# Engineering an antibody against a Prolixibacter HMA domain

The target is an HMA domain-containing protein from Prolixibacter, and this sequence may represent just one domain of it: MTFTVKYKTNINCNGCIAAVTPSLNGSDAIEKWEVDINNPEKILTVELKDNNPELVKELVQKAGYRIEEL

The binder is an antibody Fv with these starting sequences: VH: EVQLVESGGGLVQPGGSLRLSCAASGFTDDFYTVHWVRQAPGKGLEWVASIRAYIDESYYADSVKGRFTISADTSKNTAYLQMNSLRAEDTAVYYCARDVLDDDDPPKFAMDYWGQGTLVTVSS VL: DIQMTQSPSSLSASVGDRVTITCRASQDTYGFLAWYQQKPGKAPKLLIYSSDTLESGVPSRFSGSRSGTDFTLTISSLQPEDFATYYCQQIDFSTMIWTFGQGTKVEIK

In silico complex, binder last:
Amino acid sequence: MTFTVKYKTNINCNGCIAAVTPSLNGSDAIEKWEVDINNPEKILTVELKDNNPELVKELVQKAGYRIEEL
Amino acid sequence: EVQLVESGGGLVQPGGSLRLSCAASGFTDDFYTVHWVRQAPGKGLEWVASIRAYIDESYYADSVKGRFTISADTSKNTAYLQMNSLRAEDTAVYYCARDVLDDDDPPKFAMDYWGQGTLVTVSS
Amino acid sequence: DIQMTQSPSSLSASVGDRVTITCRASQDTYGFLAWYQQKPGKAPKLLIYSSDTLESGVPSRFSGSRSGTDFTLTISSLQPEDFATYYCQQIDFSTMIWTFGQGTKVEIK
Repeated sequence: MTFTVKYKTNINCNGCIAAVTPSLNGSDAIEKWEVDINNPEKILTVELKDNNPELVKELVQKAGYRIEEL
Repeated sequence: EVQLVESGGGLVQPGGSLRLSCAASGFTDDFYTVHWVRQAPGKGLEWVASIRAYIDESYYADSVKGRFTISADTSKNTAYLQMNSLRAEDTAVYYCARDVLDDDDPPKFAMDYWGQGTLVTVSS
Repeated sequence: DIQMTQSPSSLSASVGDRVTITCRASQDTYGFLAWYQQKPGKAPKLLIYSSDTLESGVPSRFSGSRSGTDFTLTISSLQPEDFATYYCQQIDFSTMIWTFGQGTKVEIK
């Protein structure tokens, strides 16, 4: 079972997506993720193996980006 | 109107310790990273350490790991560099610098604001 | 870690000259490369971030460009206040290690 969580971010460009990729892809807890940079809120959608949305916030903040759970 | 002011530099013997401070004023954002960058006499810039103050995550250059500790007191708008087991090669001007992330702006991954530097001399 | 090779290490130029300084990264930086100017006895000053974006208040004679992992700082017409040392800087997002180039000193001919 996976848990889908959405976040408002400031990940606003393809280079920004590349910048967060090592942090997000380095976590075994994340099944997949994507960012809608065309959305004004820059929505990050994550599918988690466990219901642990705070993990994603930590990973994105380590890469230097802002994040808020929706 | 923004300022970063370093203090705490001085002369110290090898094996000694110093604590540097970086006091910030005029900044309104909670979401920032503080850097320490040093420059040995006649040499280039060398990154030393960073802390993401909002999540208390710190990173170090290999040359200082285990000897230096970066920290931040967000209530005082001040960051610190605790330097232990100092060596002659640590002699440098130490700058603090900041990158600040605005909610609407893309991150720069650059050091927008710099202090004036404080000299650390490690000599017998 | 990403290694930065900055060239030349020094150059001599006259007021009005076009000056070009390069940095080469050993790996992709995703366009996140900054340029700094430093004058003797002063802190560095940010000129350009994200390869080609001028920091606020920086004169338009400064410009940056990127071709893959090769980055260039150009001063279109050198002014007396531009004699300084210039550094590039990047970050490796997998390690969070920050790296400066070794610097380029621009001197009066």

The target site combines helical residues (Gly15, Cys16, Ala18, Ala19, Pro22 and Gln61 to Ala63) with loop residues (Asn10, Asn12, Cys13 and Gly64 to Arg66). All structures and binding outcomes here are computed, not measured. Numbering is sequential along each chain, and antibody residues are marked heavy-chain or light-chain. Each variant is built on, and compared with, the baseline, the best design so far.

## The loops around target Tyr65

Following heavy-chain Asp102Gly and Pro107Leu, the target is predicted to be bound far worse than by the baseline. In CDR-H3, heavy-chain Pro107 rests against target Tyr65, while heavy-chain Asp102 only grazes target Asn10 and Arg66. The variant cannot be placed reliably, so its contacts are unknown. Losing a proline and gaining a glycine may both loosen the loop. The starting design remains the baseline.

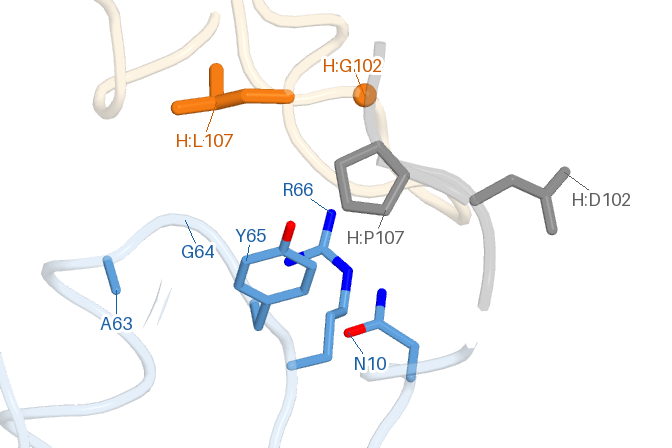
Heavy-chain Pro107Leu and Asp102Gly near target Asn10, Tyr65 and Arg66, with old side chains gray, new ones orange and target residues blue. Throughout, dashed lines are the polar contacts of just the one model drawn; the text follows the consensus of the predictions, so the two can differ.

The pairing of heavy-chain Phe31Ser and Leu101Phe is worth a look, because it is predicted to impair binding. Both original residues, in CDR-H1 and CDR-H3 respectively, lie against target Tyr65 and Arg66, and the backbone of heavy-chain Leu101 hydrogen-bonds to that arginine. The variant's placement is uncertain. Serine may cover too little surface, or the new ring may crowd its neighbours. Neither change is kept.

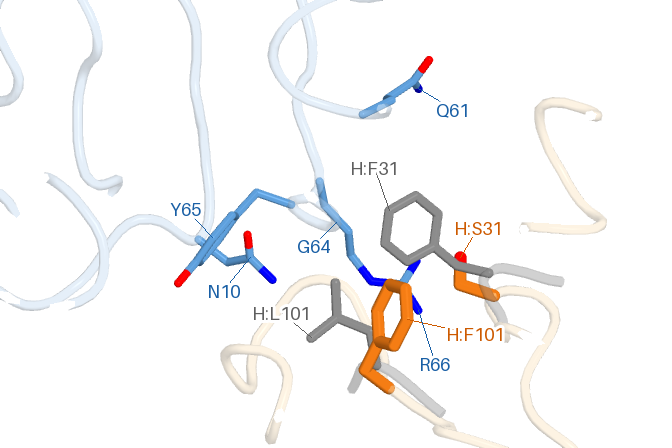
Heavy-chain Leu101Phe and Phe31Ser, laid onto the earlier design's pose, near target Asn10, Tyr65 and Arg66.

For binding to the target, heavy-chain Phe31Leu with light-chain Phe93Arg is predicted to be very harmful. The first change takes a ring away from target Tyr65 and Arg66. The second, in CDR-L3, replaces the ring covering target Ala19 with a charged group, probably a poor partner for a methyl side chain. No dependable structure emerges, and the baseline stands.

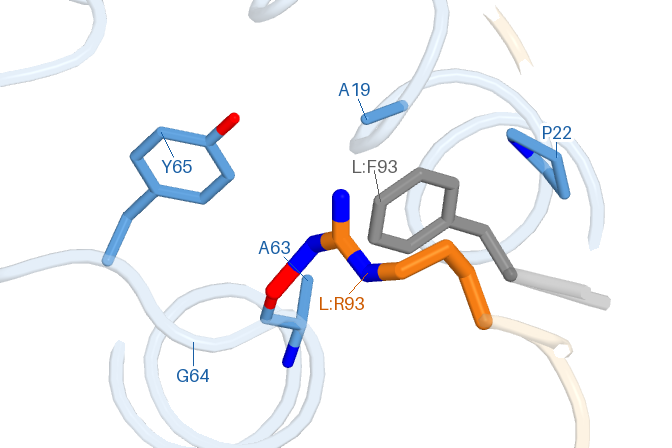
Light-chain Phe93Arg near target Ala19, Pro22 and Tyr65.

## The helices and their adjoining loops

Once heavy-chain Arg52Leu and Asp103Glu are introduced, the antibody is predicted to become a tighter binder. In CDR-H2, heavy-chain Arg52 contacts target Lys62 and Gly64 and hydrogen-bonds to the lysine's backbone. Leucine keeps only the packing against the lysine, but may benefit from removing a positive charge beside it. Heavy-chain Glu103 still touches target Arg66, exchanging the aspartate's salt bridge for a hydrogen bond from its own backbone to target Asn10. Heavy-chain Phe31 also reaches target Gln61. Either change could be responsible, and both enter the baseline.

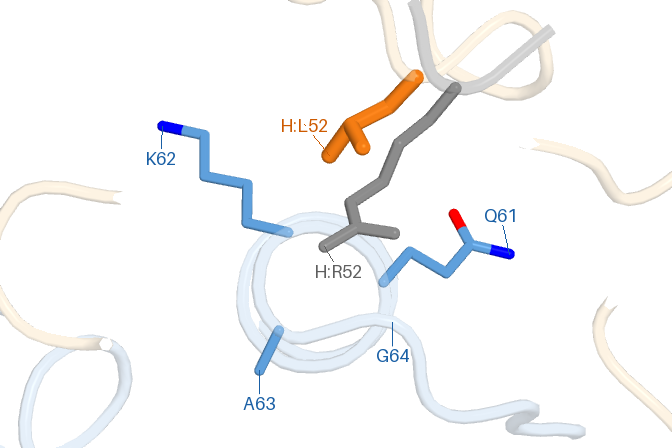
Heavy-chain Arg52Leu beside target Gln61, Lys62 and Gly64.

Following heavy-chain Asp102Thr and light-chain Tyr30Leu, the target is expected to be bound less well. Threonine skims target Asn10 and Arg66 as aspartate does, and the CDR-L1 leucine still meets target Ala18. Elsewhere, heavy-chain Phe109 loses contact with target Ala19, and heavy-chain Glu103 approaches the like charge of target Glu68. These indirect shifts may explain the loss, and the pair is dropped.

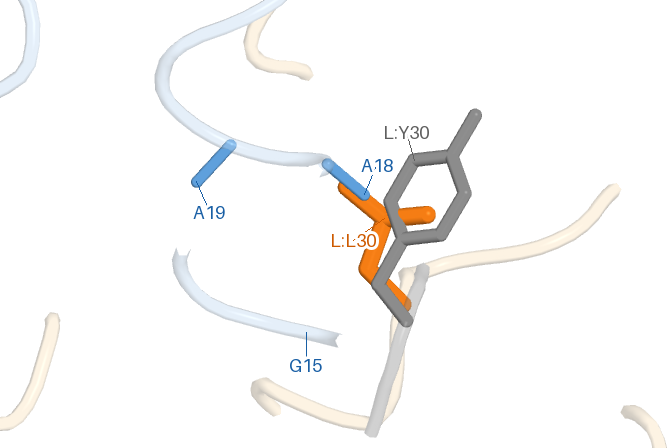
Light-chain Tyr30Leu beside target Gly15, Ala18 and Ala19.

Heavy-chain Phe109Lys with light-chain Tyr30Phe merits a look, because it leaves predicted binding about where it was. Heavy-chain Phe109 lies against target Ala19, Ala63 and Tyr65, whereas lysine hydrogen-bonds to the backbone of target Ala63, perhaps compensating for the lost packing. Light-chain Phe30 keeps the contact with target Ala18 without a hydroxyl, and heavy-chain Phe31 leaves target Gln61. The baseline is retained.

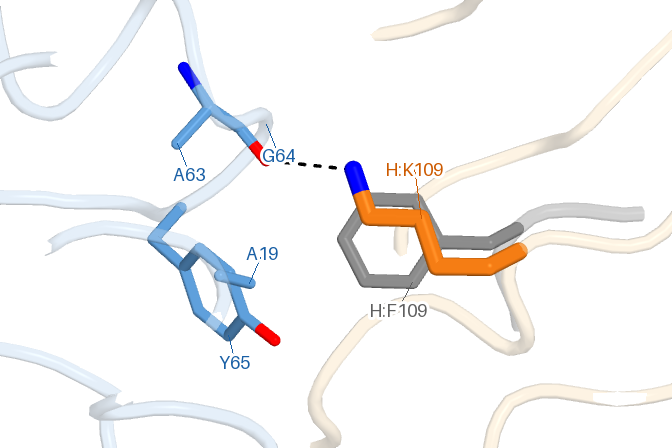
Heavy-chain Phe109Lys among target Ala19, Ala63 and Tyr65.

For binding, heavy-chain Leu101Gln with Pro107Tyr is predicted to be severely harmful. In the baseline, heavy-chain Leu101 touches target Gly64 and bonds through its backbone to target Arg66, while heavy-chain Pro107 fits against target Gly64 and Tyr65. The variant has no trustworthy placement and is discarded. Both replacements of this proline accompany large losses, suggesting that its compact, rigid ring matters, although neither is tested alone.

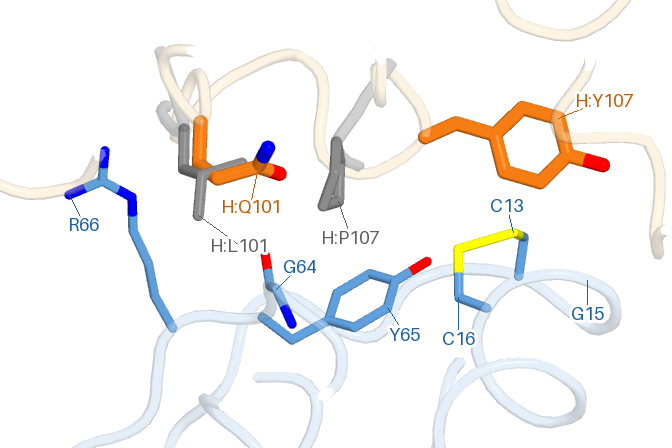
Heavy-chain Pro107Tyr and Leu101Gln near target Cys16, Gly64, Tyr65 and Arg66.

## CDR-H3 at target Asn10 and Asn12

Once heavy-chain Asp105Glu and Pro106Gly are introduced, the antibody is modelled as a tighter binder. The aspartate's backbone hydrogen bond to target Asn10 and the proline's packing against target Asn12 give way to glancing contacts: glutamate with target Asn12, glycine with target Asn10 and Tyr65. However, the backbone of heavy-chain Asp104 now bonds to target Asn12, and heavy-chain Tyr54 bonds to the backbone of target Gly64. The pair may let the loop settle more favourably, and both changes are carried forward.

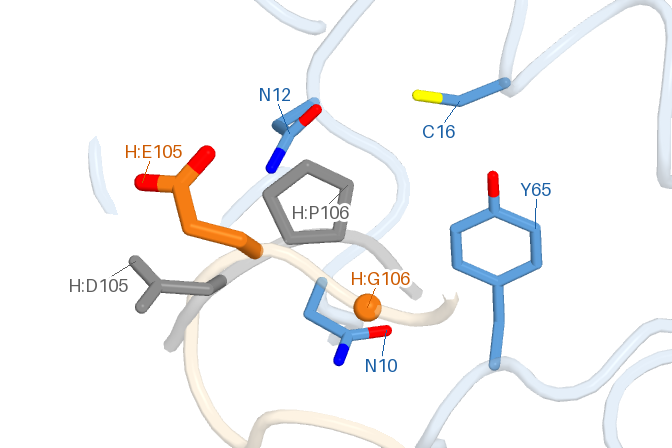
Heavy-chain Pro106Gly and Asp105Glu near target Asn10, Asn12 and Tyr65.

Following heavy-chain Leu101Lys and Glu103Thr, the target is predicted to be bound about as well as by the baseline. Lysine keeps the contact with target Gly64 but loses the backbone bond to target Arg66. Threonine reproduces the glutamate's contacts with target Asn10 and Arg66, so these evidently need no negative charge. The newly gained bonds from heavy-chain Tyr54 and Asp104 disappear, and the contacts do not explain why this costs so little. The baseline is unchanged.

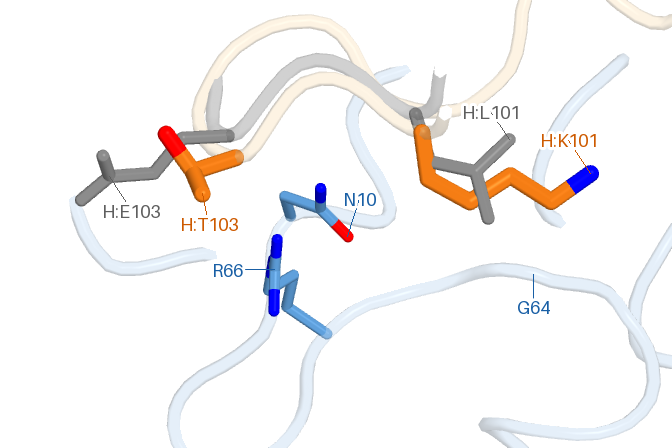
Heavy-chain Leu101Lys and Glu103Thr beside target Asn10, Gly64 and Arg66.

Heavy-chain Tyr54Asp with Asp104Asn deserves a look, because it sharply impairs predicted binding. The CDR-H2 tyrosine leans on target Gln61 and hydrogen-bonds to the backbones of target Gln61 and Gly64, a reach that aspartate lacks. Heavy-chain Asp104 bonds to target Asn12 through its backbone, which asparagine could also do. The tyrosine's loss is therefore the likelier cause, though the variant cannot be positioned with confidence. Both changes are rejected.

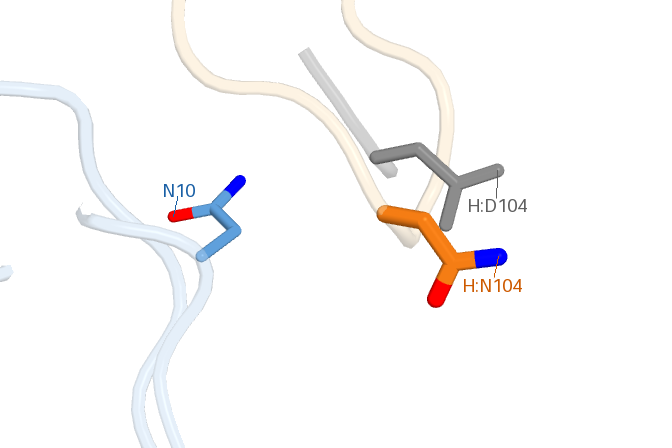
Heavy-chain Asp104Asn near target Asn10.

## CDR-L3 against the helices

For binding, heavy-chain Phe109Thr with light-chain Phe93Ile is predicted to be very harmful. Both original rings cover target Ala19, with the heavy-chain ring also meeting target Tyr65 and the light-chain ring target Pro22. Threonine makes no lasting contact, and isoleucine merely brushes target Pro22 and Ser23. Light-chain Tyr30 and Phe32 gain contacts with target Pro22 and Ala19 respectively, but heavy-chain Tyr54, Ile55 and Asp102 lose interactions with target Gly64, Lys62 and Asn10. These shorter, branched side chains probably cannot fill the space, and neither is kept.

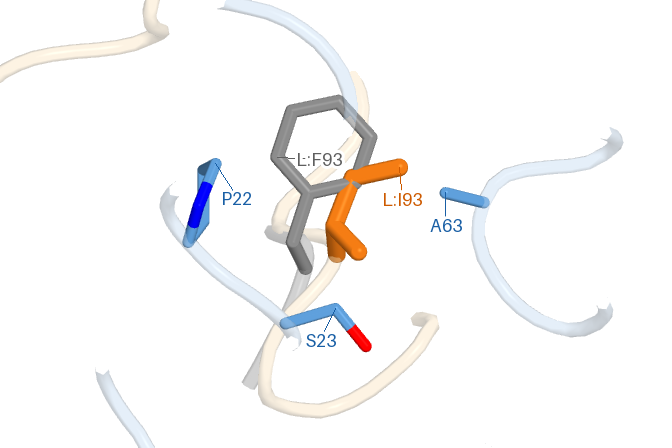
Light-chain Phe93Ile near target Pro22, Ser23 and Ala63, with the old binder laid onto the new pose.

Once light-chain Met96Lys is introduced, the antibody is expected to bind more tightly. Methionine scarcely reaches target Lys62, whereas lysine hydrogen-bonds to its backbone. Carbonyl oxygens near a helix end often welcome a positive donor, which may explain the gain despite the like charges. Heavy-chain Glu57 also comes to rest against target Lys62, while light-chain Ser94 loses its packing with target Pro22. This single change joins the baseline.

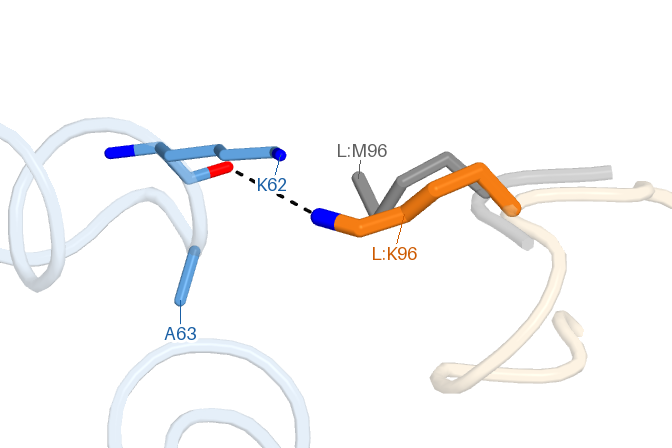
Light-chain Met96Lys beside target Lys62 and Ala63.

## The surroundings of target Arg66

Following heavy-chain Phe31Leu, now on its own, the target is predicted to be bound less well. Leucine still contacts target Arg66, and light-chain Ser94 regains target Pro22, so no missing contact explains the result. An aromatic face may suit arginine's flat, charged group better, consistent with the losses in both earlier variants lacking this ring. Phenylalanine stays.

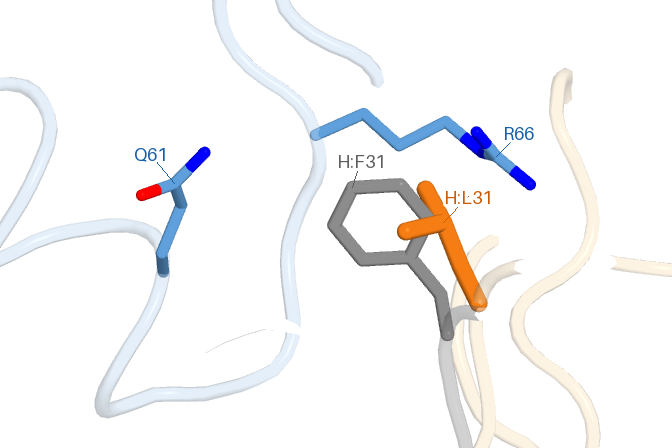
Heavy-chain Phe31Leu near target Gln61 and Arg66.

Heavy-chain Glu103Asp with light-chain Ser94Asp is worth examining, because it is predicted to impair binding. Heavy-chain Asp103 keeps the glutamate's contacts with target Asn10 and Arg66 and restores the salt bridge to the arginine. Light-chain Asp94 presses against target Pro22, which serine only grazes. Placing a charge against this nonpolar ring may cost more than the bridge returns, but the two effects cannot be separated. The baseline stands.

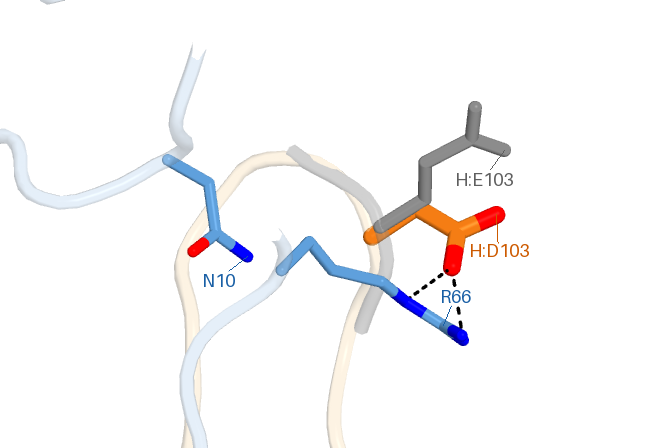
Heavy-chain Glu103Asp beside target Asn10 and Arg66.

For binding, heavy-chain Asp29Leu with light-chain Tyr30Phe is predicted to be strongly harmful. Neither residue at heavy-chain position 29 holds a steady contact here, and the light-chain ring still meets target Ala18. Yet heavy-chain Phe31 leaves target Arg66, and heavy-chain Leu101 loses both target Gly64 and its bond to the arginine, although the backbone of heavy-chain Glu103 gains one. Light-chain Tyr30Phe appeared earlier in a neutral pair, so suspicion falls on losing the aspartate, which forms a salt bridge with target Arg66 in the starting design. The pair is dropped.

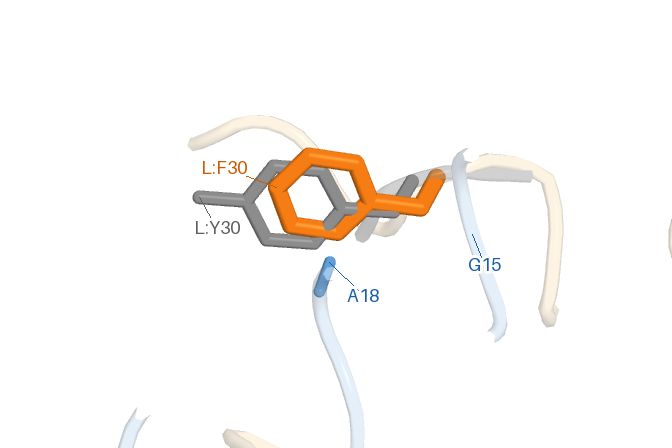
Light-chain Tyr30Phe beside target Gly15 and Ala18.

Once heavy-chain Glu57Trp and Leu101Asn are introduced, the antibody is predicted to become a tighter binder. In CDR-H2, tryptophan gives up the glutamate's salt bridge but still lies against target Lys62. Asparagine retains the backbone bond to target Arg66 and replaces packing against target Gly64 with side-chain hydrogen bonds to target Asn10, Arg66 and the Gly64 backbone. Its short amide seems well matched to this polar spot, though tryptophan may share the credit. Heavy-chain Phe31 regains target Tyr65, while heavy-chain Glu103, heavy-chain Pro107 and light-chain Lys96 lose interactions with target Asn10, Gly64 and Lys62 respectively. Both changes are kept.

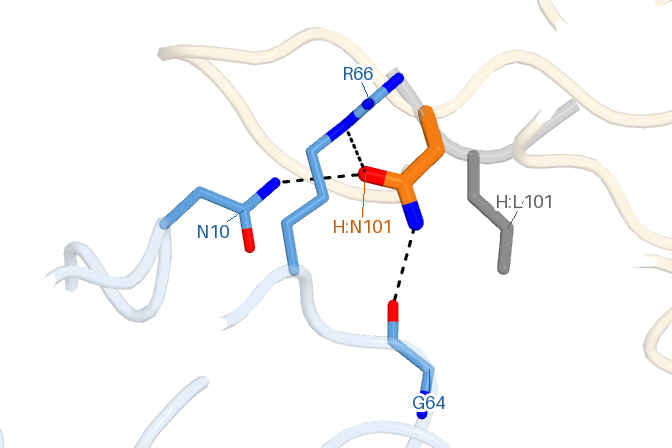
Heavy-chain Leu101Asn among target Asn10, Gly64 and Arg66.

## The whole interface

This last variant is the best overall, with a confidently modelled interface and far better predicted binding than the starting design. It carries heavy-chain Arg52Leu, Glu57Trp, Leu101Asn, Asp103Glu, Asp105Glu and Pro106Gly, together with light-chain Met96Lys.

Its sequences are: VH: EVQLVESGGGLVQPGGSLRLSCAASGFTDDFYTVHWVRQAPGKGLEWVASILAYIDWSYYADSVKGRFTISADTSKNTAYLQMNSLRAEDTAVYYCARDVNDEDEGPKFAMDYWGQGTLVTVSS VL: DIQMTQSPSSLSASVGDRVTITCRASQDTYGFLAWYQQKPGKAPKLLIYSSDTLESGVPSRFSGSRSGTDFTLTISSLQPEDFATYYCQQIDFSTKIWTFGQGTKVEIK

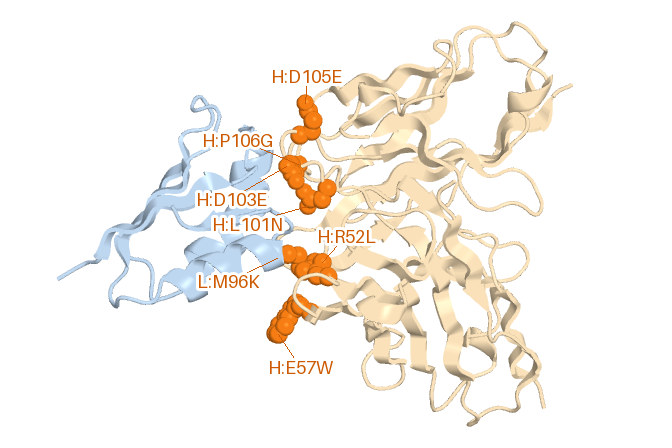
The final complex, with the target pale blue, the binder pale orange and side chains that differ from the start as orange spheres.

Around target Tyr65 and Arg66, the predictions favour an aromatic ring at heavy-chain 31, proline at heavy-chain 107 and aspartate at heavy-chain 29. Asparagine at heavy-chain 101 links this region to target Asn10, and the backbone of heavy-chain 102, 104 and 105 bonds to target Asn10 and Asn12, with glycine following at 106.

At target Gln61 and Lys62, the favoured combination is tyrosine at heavy-chain 54, nonpolar side chains at heavy-chain 52, 55 and 57, and lysine at light-chain 96, although that lysine's hydrogen bond does not persist in the final model. The small target residues Gly15, Ala18 and Ala19 are covered by rings at light-chain 30, 32 and 93 and heavy-chain 109, where lysine also appears tolerable.

The predictions argue against trading these rings for smaller side chains, enlarging heavy-chain Pro107, replacing heavy-chain Asp102 or putting charges against target Ala19 and Pro22, though most of this evidence comes from paired changes. Nor do they favour salt bridges for their own sake: two of the improved variants give one up, each while gaining hydrogen bonds to the target's loops.